Client: The target is a Myb/SANT-like domain-containing protein from Poaceae: MDNNSGKGGSTHASWTSAMSSFMLSHLANVVAGGTRTSSGFKAVHLNACARAVNERFNSTLTVEQIKNHLKTWQRKFSKINRLRKVSYAGWDEKNFIITLDDEHYNGYIEDHKADADYFNKPLAHYGNNLYV

The starting nanobody, numbered sequentially, is: QVQLVESGGGLVQAGGSLRLSCAASGFTGPINYMAWYRQAPGKEREWVAAIFGKRSTTKYADSVKGRFTISRDNAKNTVYLQMNSLKPEDTAVYYCYVFDGRSYWGQGTQVTVSA

This is the structural model for those sequences.
Amino acid sequence: MDNNSGKGGSTHASWTSAMSSFMLSHLANVVAGGTRTSSGFKAVHLNACARAVNERFNSTLTVEQIKNHLKTWQRKFSKINRLRKVSYAGWDEKNFIITLDDEHYNGYIEDHKADADYFNKPLAHYGNNLYV
Amino acid sequence: QVQLVESGGGLVQAGGSLRLSCAASGFTGPINYMAWYRQAPGKEREWVAAIFGKRSTTKYADSVKGRFTISRDNAKNTVYLQMNSLKPEDTAVYYCYVFDGRSYWGQGTQVTVSA
Repeated sequence: MDNNSGKGGSTHASWTSAMSSFMLSHLANVVAGGTRTSSGFKAVHLNACARAVNERFNSTLTVEQIKNHLKTWQRKFSKINRLRKVSYAGWDEKNFIITLDDEHYNGYIEDHKADADYFNKPLAHYGNNLYV
Repeated sequence: QVQLVESGGGLVQAGGSLRLSCAASGFTGPINYMAWYRQAPGKEREWVAAIFGKRSTTKYADSVKGRFTISRDNAKNTVYLQMNSLKPEDTAVYYCYVFDGRSYWGQGTQVTVSA
């Protein structure tokens, strides 16, 4: 785990995996409580999330930085959902792995190089996909 | 009946090496995806390395790149993990994993690295 917990006072967002996991879990718990709106999260919940992340990691994230990071993960989750449908792909639902044999993998990524890291290894934080 | 049996764990000093093996049986065809996971006490299970496809393409977690090598013998459906330059933080139970439309786990083999 990369240690970014000591970045108190910085205005430049530097997200570690631990910070992303904490943010996504916090917001997932809001959804489990039944208060998510169709347009996203209410300001009170985003403010609470920002405070919680900042306290836990000694950071100075703004609500806007929380919202932008959430959008980044939402885009990543949408991409995962699309890639699960690639021809010959398998889905390991318990470990969140899109499996693809090496022949089809190499053929696919030749024209989609940015997608290489989405196959045959666990997909970070995907357990929060349905909530956020 | 599908069965995964790990072996090769043990106690080793930091800087040492171990080689893990996992024999997979009960599969009716070639196994496309085989992997190693590990779990240290009080921590979540962590993916370590995978080997997949007919050409045995490999991927590694950043924490083990350059120190660990995954390989396999497709004729025996056996996957190996060569662990070099071992560190105390590599101490864990190591699990063999196979995905073949379903998830299969071995029982694990203990690796302990002393300072």

Consultant: All structures and binding changes here are computed predictions, not laboratory measurements.

Client: Binder Asn32 in CDR1 grazes target Asp101, and Phe52 in CDR2 packs against target Asp102, Tyr105 and Asn120. What does N32L+F52Y do to the interaction?

Consultant: It is predicted to loosen it greatly, leaving no reliable pose. The added hydroxyl may crowd the site, or leucine may suit its acidic neighbour poorly; the two effects can't be separated.

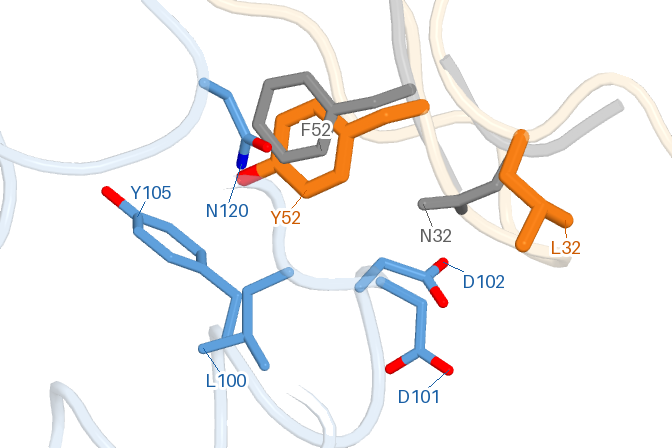
N32L+F52Y near target Asp101, Asp102, Tyr105 and Asn120, with old side chains gray, new ones orange and target residues blue. Only one of the repeated predictions is pictured each time, with dashes for its possible hydrogen bonds; the text goes by what most predictions agree on, which may be fewer bonds.

Client: Binder Tyr97 in CDR3 hydrogen-bonds to target Asp92 and Asn95. How does Y97L alter recognition?

Consultant: Predicted recognition is about unchanged, so the starting design remains the running best. Leucine only brushes target Asn95 and Ile97, but binder Ser103 gains a hydrogen bond to Asn95, perhaps compensating.

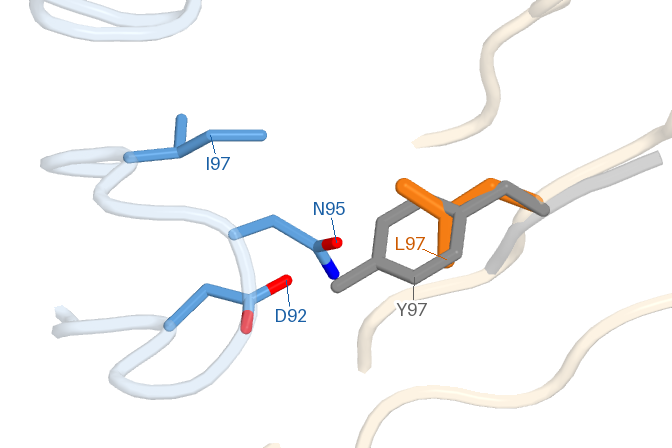
Y97L beside target Asp92, Asn95 and Ile97.

Client: Does binding get worse or better with F52L alone, replacing the ring against target Asp102, Tyr105 and Asn120?

Consultant: Better, the model predicts, and this becomes the running best. Leucine keeps all three contacts. Binder Ser56 and Thr57 gain hydrogen bonds to target Asp102, and Thr57 another to Asn106, although binder Tyr33 and Lys54 lose some contacts. The smaller side chain probably lets CDR2 settle against the target helix.

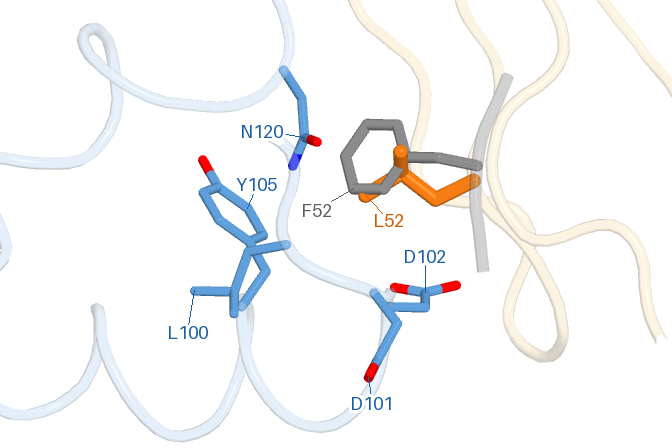
F52L among target Asp102, Tyr105 and Asn120.

Client: Binder Tyr33 in CDR1 lies against target Asn120 and hydrogen-bonds to its backbone. What would you expect from Y33V?

Consultant: Expect much weaker binding, with no dependable pose. Valine presumably lacks both the reach and the hydroxyl to hold that loop.

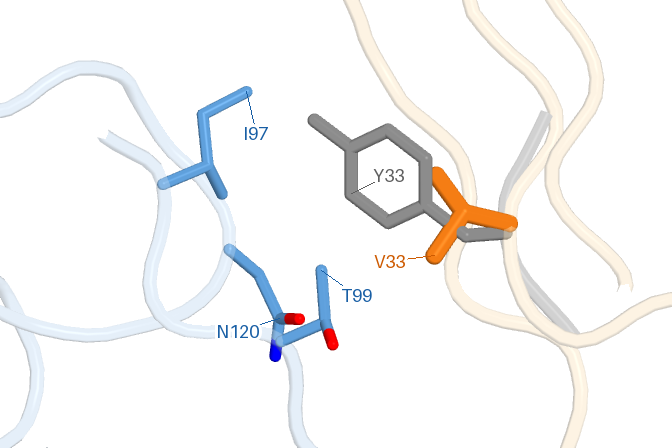
Y33V laid onto the earlier pose, near target Ile97, Thr99 and Asn120.

Client: What does Y97P do, replacing the binder tyrosine bonded to target Asp92 and Asn95?

Consultant: It loosens the modelled interaction severely, and no convincing pose emerges. Leucine was tolerated without those bonds, so proline probably distorts the backbone leading into CDR3.

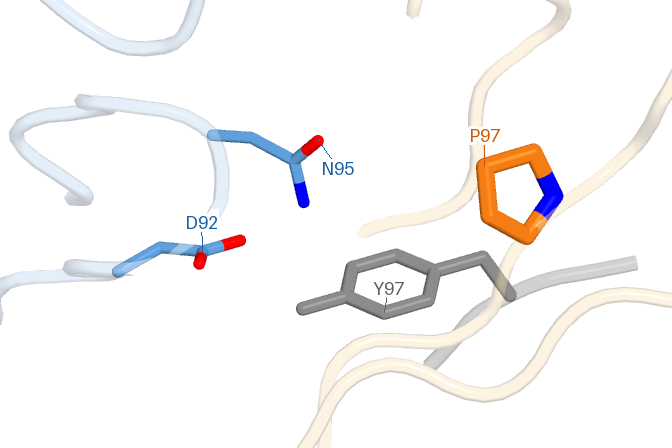
Y97P beside target Asp92 and Asn95.

Client: Binder Ser56 in CDR2 bonds through its backbone to target Asp102, and Tyr97 still bonds to target Asp92 and Asn95. How does S56D+Y97K alter recognition?

Consultant: Predicted recognition worsens sharply, and the pose becomes uncertain. Aspartate could repel Asp102, or lysine could be costly to bury; either might be responsible.

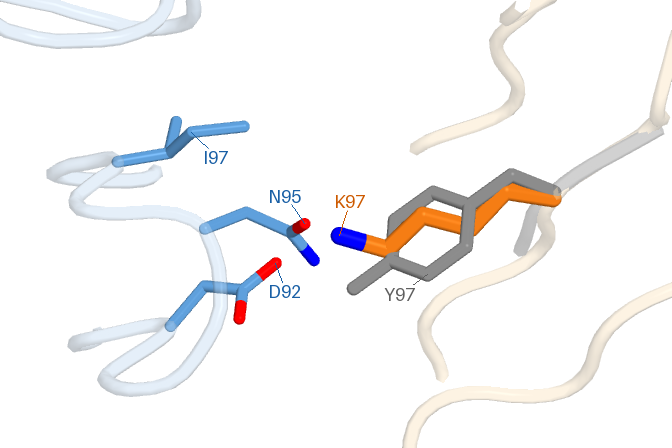
Y97K laid onto the earlier pose, near target Asp92, Asn95 and Ile97.

Client: Binder Phe99 in CDR3 rests on target Trp91, Asp92 and Thr99. Is binding worse or better with F99T?

Consultant: Far worse, according to the prediction. Threonine makes no consistent contact, suggesting that this patch needs a large hydrophobic surface.

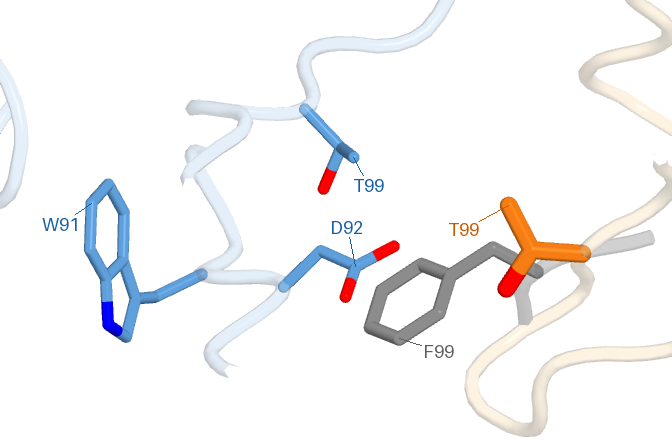
F99T opposite target Trp91, Asp92 and Thr99.

Client: What would you expect from R55A+F99Q? Binder Arg55 in CDR2 bonds through its backbone to target Asp102, and Phe99 covers the target's Trp91 patch.

Consultant: Expect far weaker binding, without a trustworthy pose. Losing the ring could suffice, judging by F99T, but removing a positive charge near Asp102 may contribute.

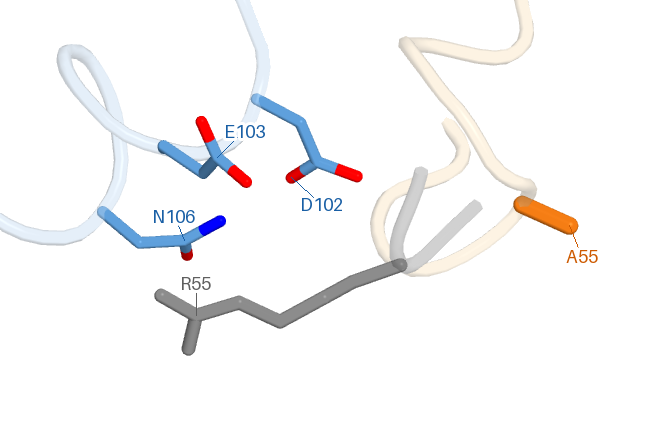
R55A laid onto the earlier pose, near target Asp102, Glu103 and Asn106.

Client: Binder Gly53 in CDR2 skims target Asp102, and Ser103 in CDR3 skims target Asp92 and Asn95. What does G53S+S103Y do?

Consultant: It tightens the predicted interaction, and both substitutions join F52L in the running best. Ser53 still makes little contact, while the new tyrosine packs against target Asp92 and Lys94 and hydrogen-bonds to the Glu93 backbone. That longer reach may explain the gain, though neither substitution is isolated.

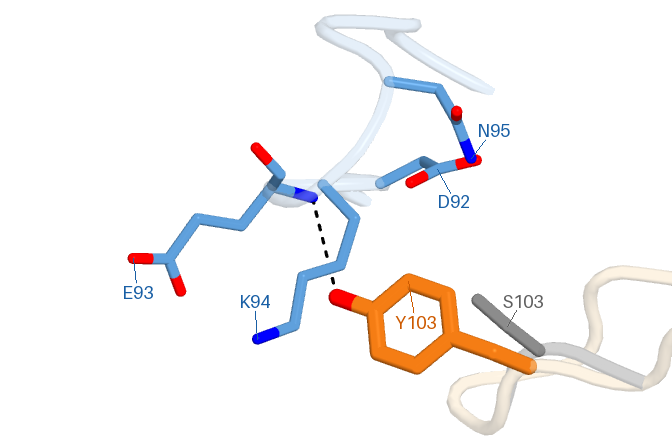
S103Y beside target Asp92, Glu93, Lys94 and Asn95.

Client: Binder Lys54 in CDR2 forms a salt bridge with target Glu103, and Arg55 packs against target Asp102 and Asn106. Both backbones bond to Asp102. How does K54P+R55N alter recognition?

Consultant: Recognition worsens in the model. Proline loses the salt bridge and, lacking an amide hydrogen, the backbone bond. Asparagine retains Asp102 but misses Asn106. New bonds from binder Ser53 and Lys59 apparently don't make up for these losses.

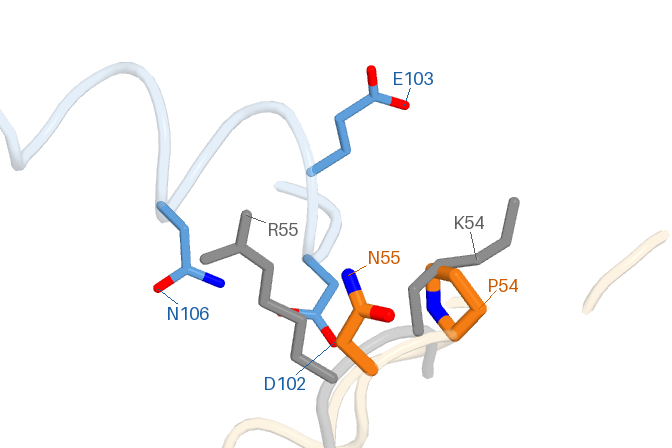
K54P+R55N beside target Asp102, Glu103 and Asn106.

Client: Binder Arg55 still contacts target Asp102 and Asn106, while Tyr103 contacts target Asp92, Glu93 and Lys94. Is binding worse or better with R55Y+Y103R?

Consultant: Better, by prediction, and both enter the running best. Tyr55 keeps the old contacts and adds packing against target Glu103. Arg103 gives up the Glu93 bond but keeps the packing and forms a salt bridge with Asp92. Broader helix coverage, charge pairing or both could account for it.

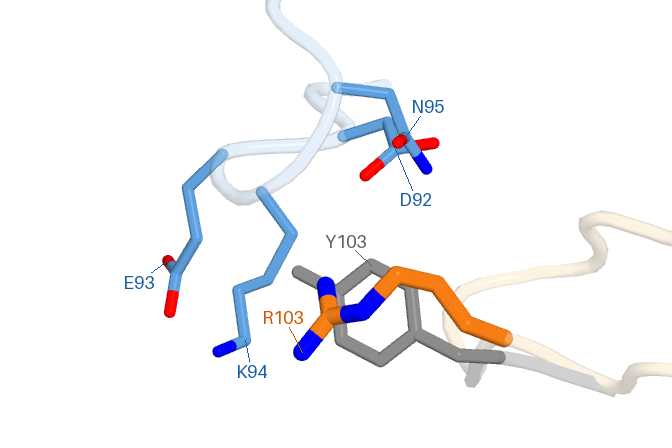
Y103R beside target Asp92, Glu93, Lys94 and Asn95.

Client: What would you expect from S53G+F99Q, given that binder Ser53 hardly meets target Asp102 and Phe99 sits on target Trp91, Asp92 and Thr99?

Consultant: Expect much weaker binding. Glutamine loses Trp91 and only brushes the other two, while binder Tyr33 loses its packing on target Ile97 and Thr99. Glycine served in earlier designs, so the missing ring is the likelier cause.

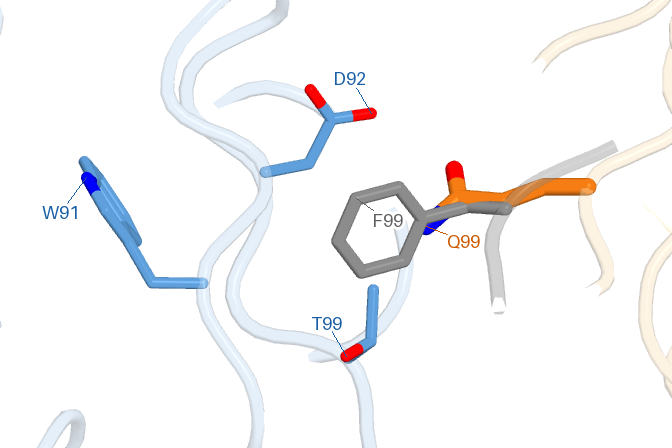
F99Q opposite target Trp91, Asp92 and Thr99.

Client: Binder Leu52 now packs against target Asp102 and Asn120. What does L52T do?

Consultant: It loosens the computed interaction. Threonine hydrogen-bonds to Asp102 but loses the packing, and binder Thr57 loses its bond to target Asn106. Hydrophobic fit seems worth more here than an extra polar bond.

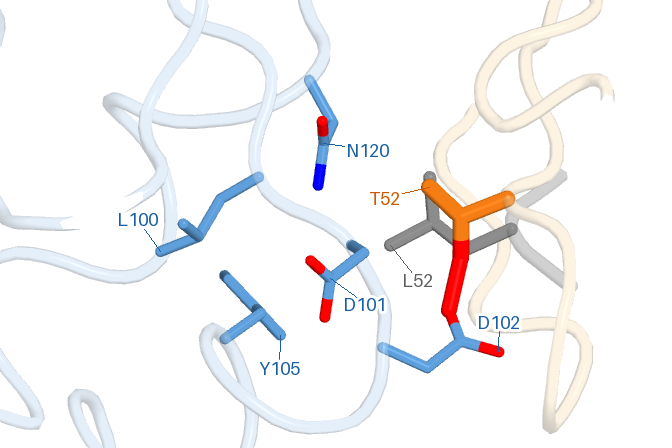
L52T among target Asp102, Tyr105 and Asn120.

Client: Binder Tyr55 spans target Asp102, Glu103 and Asn106, and Phe99 covers the target's Trp91 patch. How does Y55H+F99N alter recognition?

Consultant: Predicted recognition worsens greatly. Histidine retains only Asp102, asparagine just grazes target Asp92, and binder Tyr33 again loses packing. Both smaller side chains cover less target, and both may contribute.

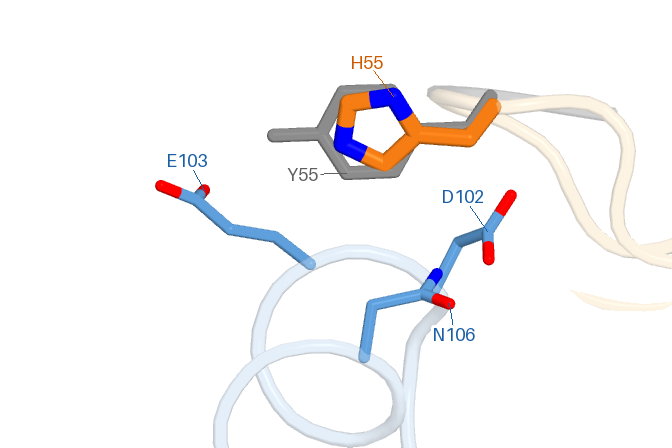
Y55H beside target Asp102, Glu103 and Asn106.

Client: Binder Ala50 in CDR2 lightly touches target Asn120, and Arg103 pairs with target Asp92 and packs against Lys94. Is binding worse or better with A50L+R103S?

Consultant: Far worse, the prediction says, with no credible pose. Serine forfeits the salt bridge, but earlier designs docked with it, so crowding by Leu50 is a plausible further cause.

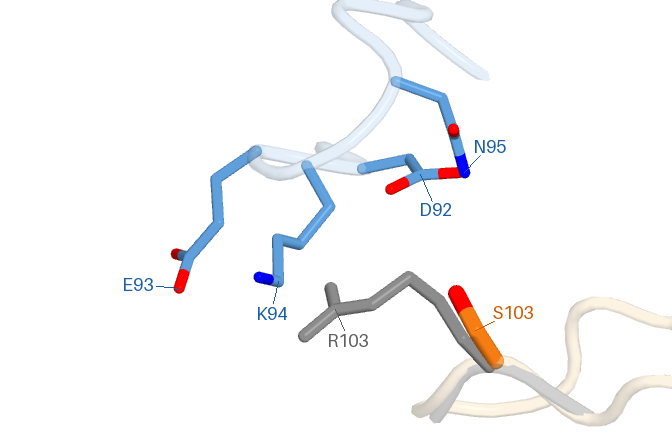
R103S laid onto the earlier pose, near target Asp92, Glu93, Lys94 and Asn95.

Client: Which design is best overall?

Consultant: The one carrying F52L+G53S+R55Y+S103R relative to the start. Its interface is confidently modelled, and its predicted binding is far better than the starting design's: QVQLVESGGGLVQAGGSLRLSCAASGFTGPINYMAWYRQAPGKEREWVAAILSKYSTTKYADSVKGRFTISRDNAKNTVYLQMNSLKPEDTAVYYCYVFDGRRYWGQGTQVTVSA

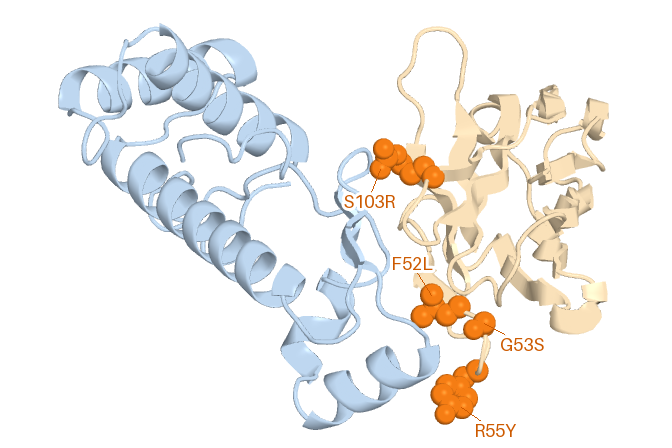
The final complex, with the target pale blue, the binder pale orange and side chains that differ from the start as orange spheres.

Client: What does this target want from a binder?

Consultant: Around the target's Trp91 strand, the predictions favor a large hydrophobic ring at binder position 99. They also favor a long side chain at 103, with arginine pairing with target Asp92 in the best design. Binder position 97 accepts tyrosine or leucine.

At the target's acidic helix, they favor binder Leu52 for packing, Lys54 opposite target Glu103, and Tyr55 across the surface, though the evidence for the last two comes from paired substitutions. The backbone of binder residues 54 to 57 holds target Asp102, while binder Thr57 and Lys59 bond to target Asn106 and Tyr105 respectively. Binder Tyr33 anchors target Asn120, and framework Trp47 rests on target Lys121 and Pro122.

In the binder, the predictions argue against valine at 33, threonine at 52, proline at 97 and smaller polar residues at 99. Less certainly, they discourage bulk at 50, proline at 54 and an acid at 56.